Mutations in a nanobody against L-rhamnose mutarotase

The target is L-rhamnose mutarotase from a Chloroflexota bacterium, an enzyme that interconverts the anomers of rhamnose. The site comprises a helical stretch and the largely nonpolar loop that follows it.

Target sequence: MAMHSAGPYMLKEWNTSMQRIAFALPIKPDRVDEYRRTHAAVWEELQEENTRAGIRNFSVFLFGHHAIGYLECDDWDRAGAYLDASDVQARWQALHEDILDVDTASGLVPLEMLEPVFYQE

Starting nanobody: QVQLVESGGGLVQPGGSLRLSCAASGFDFDKKYVYWVRQAPGKGPEWLSHMGTFSDNAKYTDSVKGRFTISRDNAKNTLYLQMNSLKPDDTAVYYCVASSFYSSDLYYWGQGTQVTVSS

Predicted starting complex, target first:
């Protein structure tokens, strides 16, 4: 909800704290082309789920055998929780289970959050 | 409230078999990465096997590949580990673990079940 103040009323404080989220996903070296193919035709319903989660300006880049994702949102904890509960997102993750390079011995989910080091508006 | 409860552990001779079960409640089981982890006395945790959100995609470490089989029944909120050709080195407490993809720093652990492989 966006408010344009024109009067003396107390306006509800709109939380506009923007978070810039970047992450890396390791891809099996022999499956990079498959990753590229799935991302050339991302499901419309997945894109709608990303929007419902509050995600904006979502880009995915390939660097060697890593996918680098960048997105913006107001509250990443809430967006992540929404996506974690989404059936559509679960099906998308299942599609990529054998494409991503998941290391069982490390016990890590493959999504690695990247450290921001510079921002210019 | 989130619960993971393991069962099926016990004492078994080398070469024997055991089937572990893990009953889950309090979360969307079918949307979680699920794991079996063991911890032997004096050692750190060893992550043995996992399944993503799709029950047909199982992964294993080399030490158990071919001997252990992970499976999940999302309708019953239950994770299983079939352990065959057990060795004394398999002696450990076995834990069921679940995690989310995006909230990736949240891991839910069961209380563990003891497996002892000894003659």
């Amino acid at each position: 909800m966006a408010m344009h103040s024109a009067g003396p009323y107390m306006l509800k404080e709109w939380n506009t704290s923007m978070q810039r989220i970047a992450f890396a996903l390791p891809i099996k070296p022999d499956r990079v082309d498959e990753y590229r193919r799935t991302h050339a035709a991302v499901w419309e319903e997945l894109q709608e789920e990303n929007t419902r989660a509050g995600i904006r300006n979502f880009s995915v880049f390939l660097f060697g055998h890593h996918a680098i994702g960048y997105l913006e949102c107001d509250d990443w904890d809430r967006a992540g929780a929404y996506l974690d509960a989404s059936d559509v997102q679960a099906r998308w993750q299942a599609l990529h289970e054998d494409i991503l390079d998941v290391d069982t011995a490390s016990g890590l989910v493959p999504l690695e959050m990247l450290e921001p080091v510079f921002y210019q508006e | 409230q989130v619960q993971l409860v393991e069962s099926g552990g016990g004492l078994v001779q080398p070469g024997g078999s055991l089937r572990l079960s893990c009953a889950a409640s309090g979360f969307d089981f079918d949307k979680k990465y699920v794991y079996w982890v063991r911890q032997a006395p004096g050692k750190g945790p060893e992550w043995l096997s996992h399944m993503g959100t799709f029950s047909d995609n199982a992964k294993y470490t080399d030490s158990v590949k071919g001997r252990f089989t992970i499976s999940r029944d999302n309708a019953k909120n239950t994770l299983y580990l079939q352990m065959n050709s057990l060795k004394p080195d398999d002696t450990a407490v076995y834990y069921c673990v679940a995690s989310s993809f995006y909230s990736s720093d949240l891991y839910y652990w069961g209380q563990g079940t003891q497996v002892t492989v000894s003659s």

The starting binder places CDR3 around the target's Asp84 and CDR2 near its Ala90 to Asp98. Numbering runs sequentially along each chain, without an antibody scheme. All structures are computational predictions, and all outcomes are calculated from their interfaces rather than measured. Each trial mutates the parent, the best design so far. Residues with three-letter names are the target's unless assigned to the binder.

Trial 1. Tyrosine 35 changes to phenylalanine, phenylalanine 101 to tryptophan and tyrosine 102 to histidine. The first grazes Gly107 to Val109, the second packs against Gln93 and Val109 to Leu111, and the third lies among Trp76, Gly80, Leu83, Asp84, Gln89 and Leu111. The variant comes out behind in the prediction, with no reliable placement on the target. Disturbing both CDR3 rings may be responsible, though no mutation is isolated.

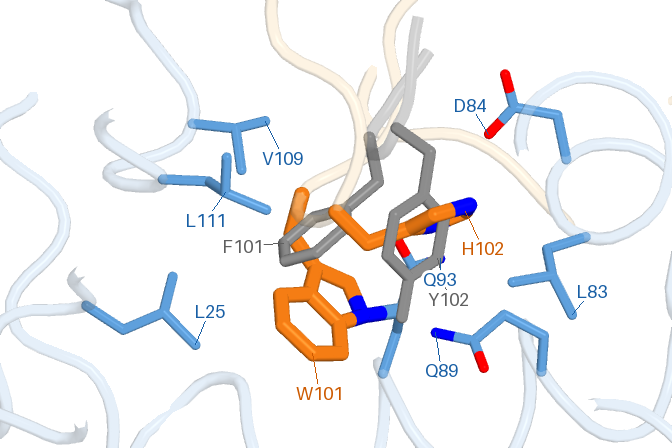
Tyrosine 102 to histidine and phenylalanine 101 to tryptophan near Leu83, Asp84 and Leu111, with old side chains gray, new ones orange and target residues blue. Only one of the repeated predictions is pictured each time, with dashes for its possible hydrogen bonds; some don't hold up in repeat predictions, and the text doesn't count them.

Trial 2. Serine 99, a CDR3 residue that only brushes Val109, changes to arginine. The prediction puts this variant ahead, and it becomes the parent. Arginine hydrogen-bonds to the Gly107 backbone and lies against Leu108, so its length probably lets it engage a loop that serine hardly reaches.

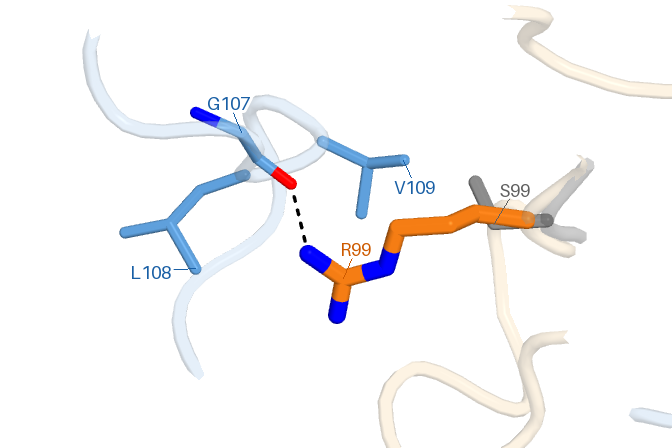
Serine 99 to arginine beside Gly107, Leu108 and Val109.

Trial 3. The mutations are phenylalanine 54 to valine, tyrosine 102 to arginine and serine 104 to tyrosine. Phenylalanine rests on Ala90 and Arg91, tyrosine occupies the pocket by Trp76 and Leu83, and serine has no lasting contact. The result falls far behind, and the complex cannot be modelled with confidence. A charge in that largely nonpolar pocket is one plausible cause.

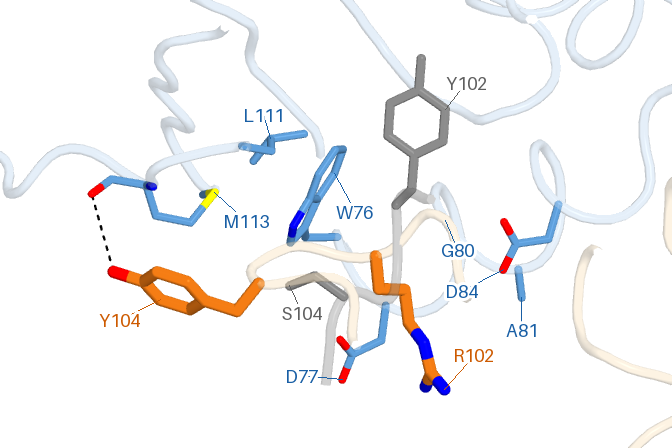
Tyrosine 102 to arginine and serine 104 to tyrosine near Trp76, Asp84 and Leu111.

Trial 4. Phenylalanine 101 changes to tyrosine, tyrosine 102 to lysine and serine 103 to lysine. All three hydrogen-bond to Asp84 through their backbones, and the rings share Leu111. This variant also comes out far behind, without a dependable binding mode. Lysine may suit the pocket poorly, but the accompanying mutations could contribute.

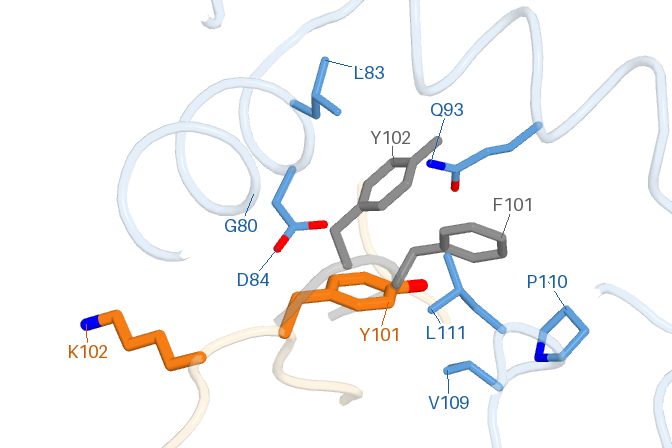
Tyrosine 102 to lysine and phenylalanine 101 to tyrosine, overlaid on the parent's pose near Leu83, Asp84 and Leu111.

Trial 5. Tyrosine 102, which hydrogen-bonds to Gln89 from within the pocket, changes to tryptophan. It comes out ahead in the prediction and is carried forward. Tryptophan gives up the Gln89 bond, keeps the backbone bond to Asp84 and reaches Phe23 on a strand. Fuller nonpolar packing appears to outweigh the lost bond.

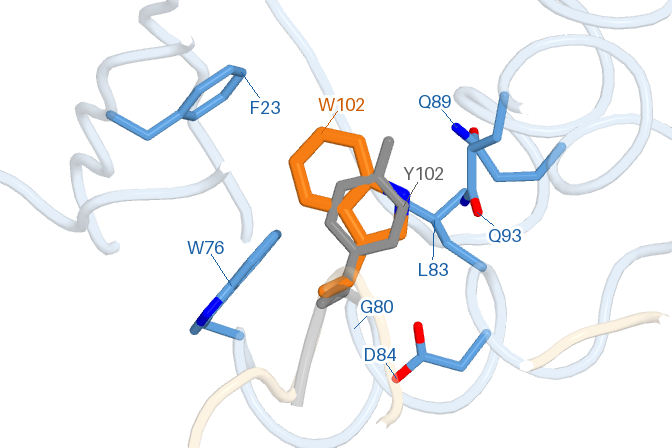
Tyrosine 102 to tryptophan among Phe23, Trp76, Leu83 and Gln89.

Trial 6. Phenylalanine 29 changes to leucine, aspartate 30 to isoleucine and serine 103 to glutamine. The CDR1 pair has no stable target contact, while serine bonds to Asp84 through side chain and backbone. The combination moves ahead and becomes the parent. Glutamine retains the backbone bond and packs along Gly80 and Ala81. That may help, but an indirect effect of the CDR1 mutations, which remain off the target, is also possible.

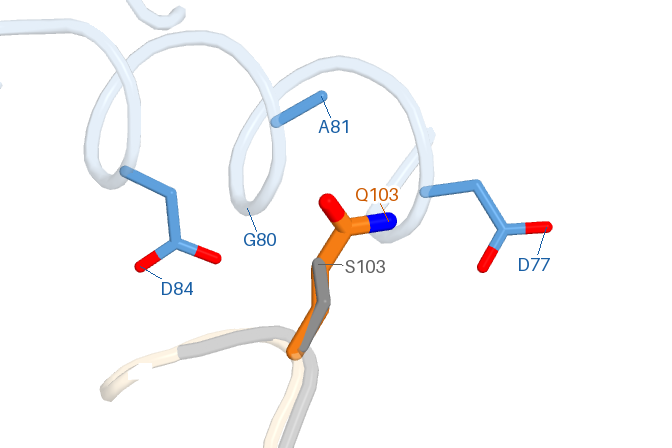
Serine 103 to glutamine near Asp77, Gly80, Ala81 and Asp84.

Trial 7. Tryptophan 102, in contact with Phe23 and the surrounding pocket, changes back to tyrosine. The prediction places the variant behind. The Gln89 bond returns and the Phe23 contact disappears, supporting the inference that the larger ring fits better.

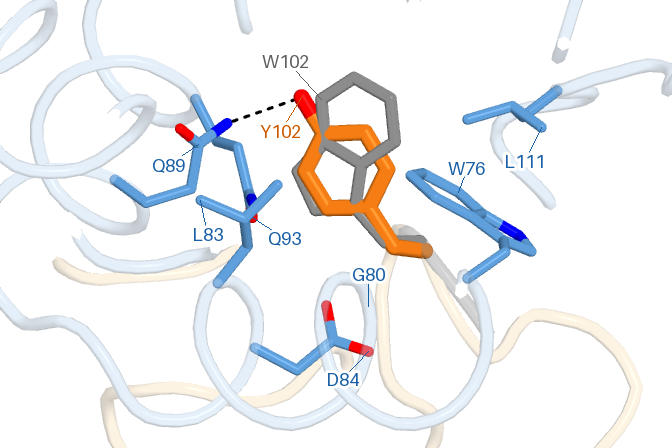
Tryptophan 102 to tyrosine among Trp76, Leu83, Gln89 and Leu111.

Trial 8. Arginine 99 changes to tyrosine, phenylalanine 101 to leucine and serine 104 to arginine. Arginine holds Gly107 and Leu108, phenylalanine spans Leu25, Gln93 and Val109 to Leu111, and serine skims Leu111 and Met113. The set comes out behind. Tyrosine merely grazes Val109 and leucine loses Leu25 and Pro110, losses that the new arginine's packing on Met113 apparently cannot offset.

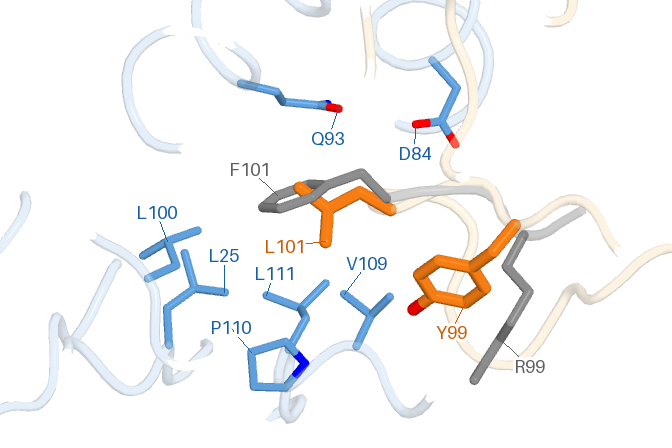
Phenylalanine 101 to leucine and arginine 99 to tyrosine near Leu25, Val109 and Pro110.

Trial 9. Lysine 31 changes to leucine, threonine 53 to proline and phenylalanine 54 to glycine. Lysine bonds to the Ala85 backbone and forms a salt bridge with Asp87, threonine bonds to the Ala90 backbone, and phenylalanine covers Asp87, Ala90 and Arg91. This variant comes out ahead and is the new parent. Leucine touches Ala85, proline packs against Ala90 and Gln93, and glycine makes little contact. With polar bonds lost, the contacts do not readily explain the gain, although proline and glycine may favor a better-fitting CDR2 turn.

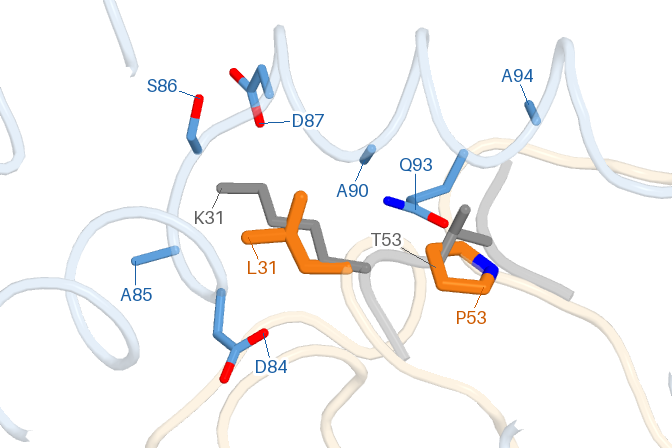
Lysine 31 to leucine and threonine 53 to proline near Ala85, Asp87, Ala90 and Gln93.

Trial 10. Tyrosine 35, which rests against Gly107, changes to valine. The prediction is about level, so the parent stays. Valine does not reach the target, and the binder's Arg99 loses its Gly107 bond. New packing on Leu108 by the binder's Tyr33 and His50 may compensate.

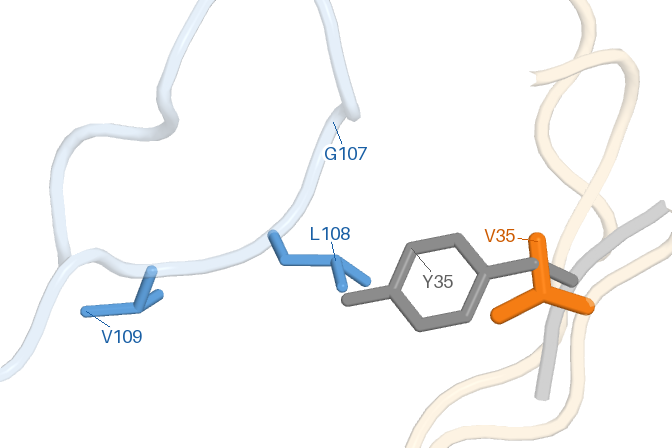
Tyrosine 35 to valine beside Gly107, Leu108 and Val109.

Trial 11. Serine 100, lying against Asp84, changes to glycine. The variant comes out roughly even and is not kept. Glycine scarcely meets Asp84, while the binder's Lys32 gains a bond to that residue's backbone. The serine side chain seems dispensable.

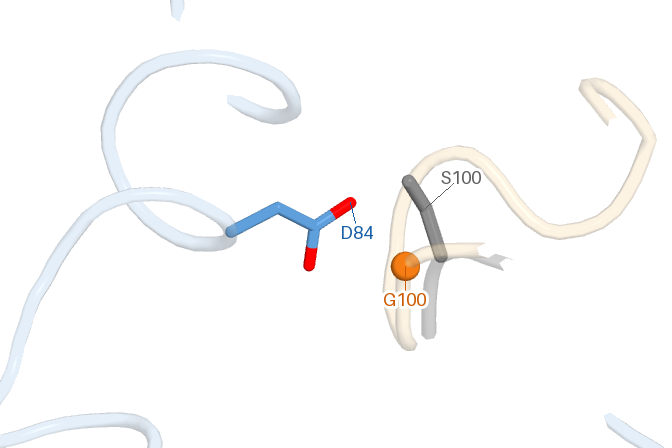
Serine 100 to glycine beside Asp84.

Trial 12. Isoleucine 30, in marginal contact with Ala90, changes to leucine. The prediction is essentially unchanged, as is the parent. Leucine makes no persistent contact, consistent with a peripheral position.

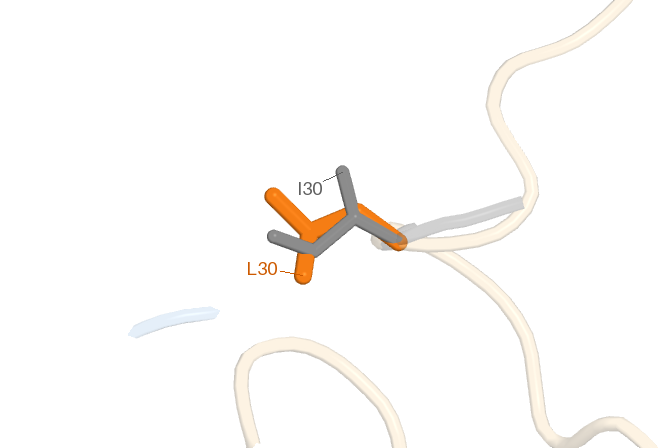
Isoleucine 30 to leucine, with no target residue close enough to draw.

Trial 13. Glutamine 103, which packs along Gly80 and Ala81 and bonds to the Asp77 backbone, changes to arginine. The two designs come out about level, and glutamine stays. Arginine adds a salt bridge to Asp77 but loses Ala81. The charge pair probably gains little because it competes with water.

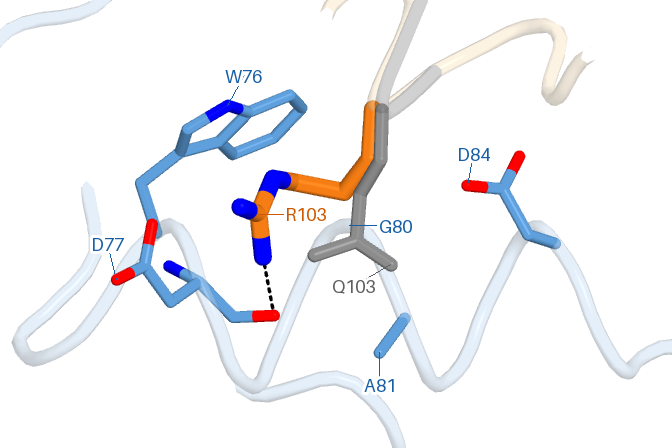
Glutamine 103 to arginine near Asp77, Gly80, Ala81 and Asp84.

Trial 14. Serine 55 changes to lysine, arginine 99 to alanine and tyrosine 107 to valine. Serine hydrogen-bonds to Glu97, and the other two bond to the Gly107 backbone. Together they come out behind in the prediction. Lysine contacts Ala94 and Glu97, but neither shortened side chain reaches Gly107, which plausibly loosens the hold on the loop.

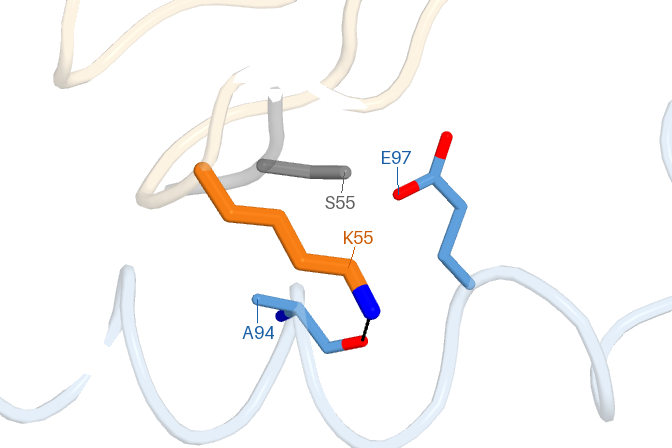
Serine 55 to lysine beside Ala94 and Glu97.

Trial 15. The mutations are leucine 31 to aspartate, glutamine 103 to arginine and serine 104 to proline. These positions respectively touch Ala85, lie along the helix at Asp77 to Asp84, and brush Leu111. The variant falls behind. Arginine pairs with Asp77 but lacks the backbone bond to Asp84, proline packs against Leu111 and Met113, and aspartate sits close to Asp87. Repulsion between the aspartates is a likely contributor.

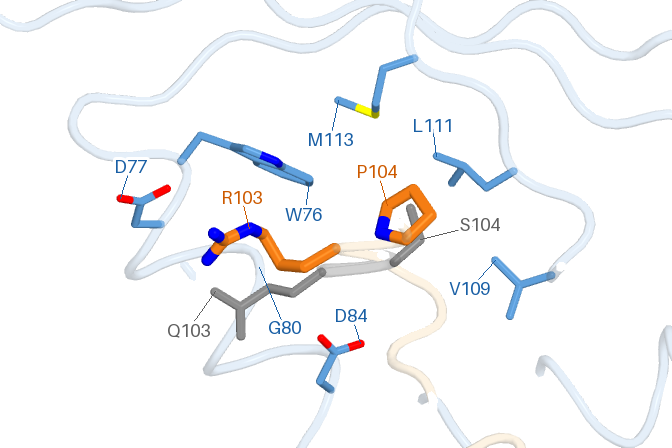
Glutamine 103 to arginine and serine 104 to proline near Asp77, Asp84, Leu111 and Met113.

Trial 16. Aspartate 28 changes to threonine, alanine 58 to glycine and glutamine 103 to arginine. Only glutamine, on the helix around Gly80, has steady target contacts. The prediction shows no clear difference, and the parent stands. Arginine again pairs with Asp77 while the other positions stay off the target, matching the result for arginine alone.

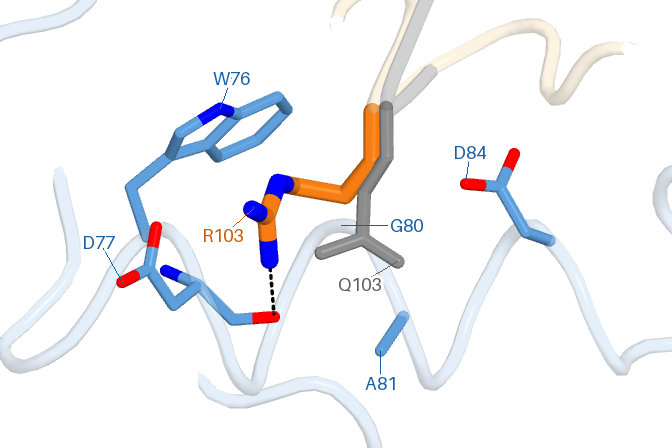
Glutamine 103 to arginine near Trp76, Asp77, Gly80 and Asp84.

Trial 17. Lysine 32 changes to phenylalanine, glutamine 103 to arginine and serine 104 to proline. Lysine grazes Asp84, glutamine lies along Gly80 and Ala81, and serine skims Leu111. This variant comes out about even and is not adopted. Phenylalanine packs against Asp84, arginine forms a salt bridge with it, and proline meets Leu111 and Met113. Lost backbone bonds to Asp84 from binder positions 101 and 103 may cancel those gains. The result also casts further suspicion on aspartate 31 in trial 15, without isolating it.

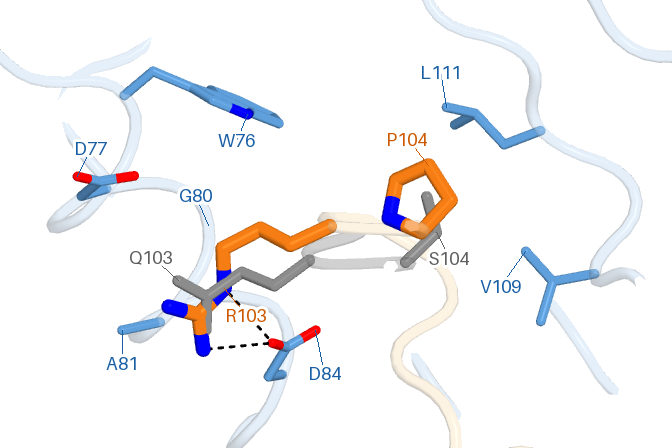
Glutamine 103 to arginine and serine 104 to proline near Gly80, Asp84 and Leu111.

The best design is that of trial 9, which carries the mutations of trials 2, 5, 6 and 9. It comes out far ahead of the start in the prediction, with a confidently modelled interface.

Final nanobody: QVQLVESGGGLVQPGGSLRLSCAASGFDLILKYVYWVRQAPGKGPEWLSHMGPGSDNAKYTDSVKGRFTISRDNAKNTLYLQMNSLKPDDTAVYYCVARSFWQSDLYYWGQGTQVTVSS

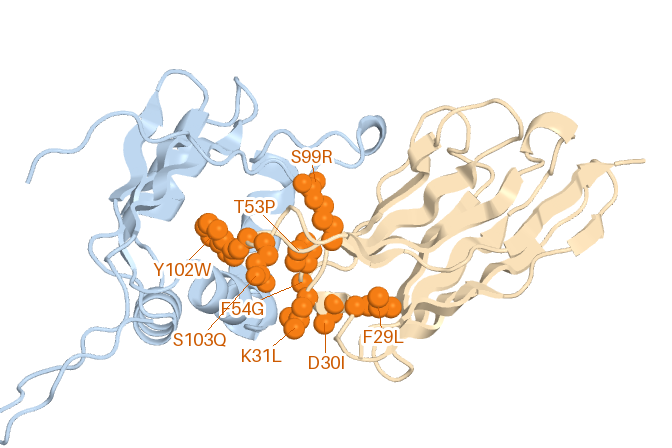
The final complex, with the target pale blue, the binder pale orange and side chains that differ from the start as orange spheres.

The predictions favor an interface centered on CDR3. The binder's Trp102 fills the pocket formed by the target's Phe23, Trp76, Leu83 and Leu111, and its Phe101 covers the target's Leu25 and Val109 to Leu111. The backbone of binder residues 101 to 103 bonds to the target's Asp84, while the binder's Arg99 and Tyr107 reach the target's Gly107 backbone. Tryptophan at binder position 102 and arginine at 99 have the clearest support, each having been tested alone.

Binder position 103 accepts glutamine or arginine, and positions 30, 35 and 100 tolerate the substitutions tested singly. The binder's Leu31, Pro53 and Gly54 are favored as a group, and its polar CDR2 residues meet the target's Glu97 and Asp98. The predictions argue against a smaller ring at binder position 102. From combined mutations, they also caution against a charge there, the loss of arginine 99 or phenylalanine 101, and an acidic residue at 31 facing the target's Asp87.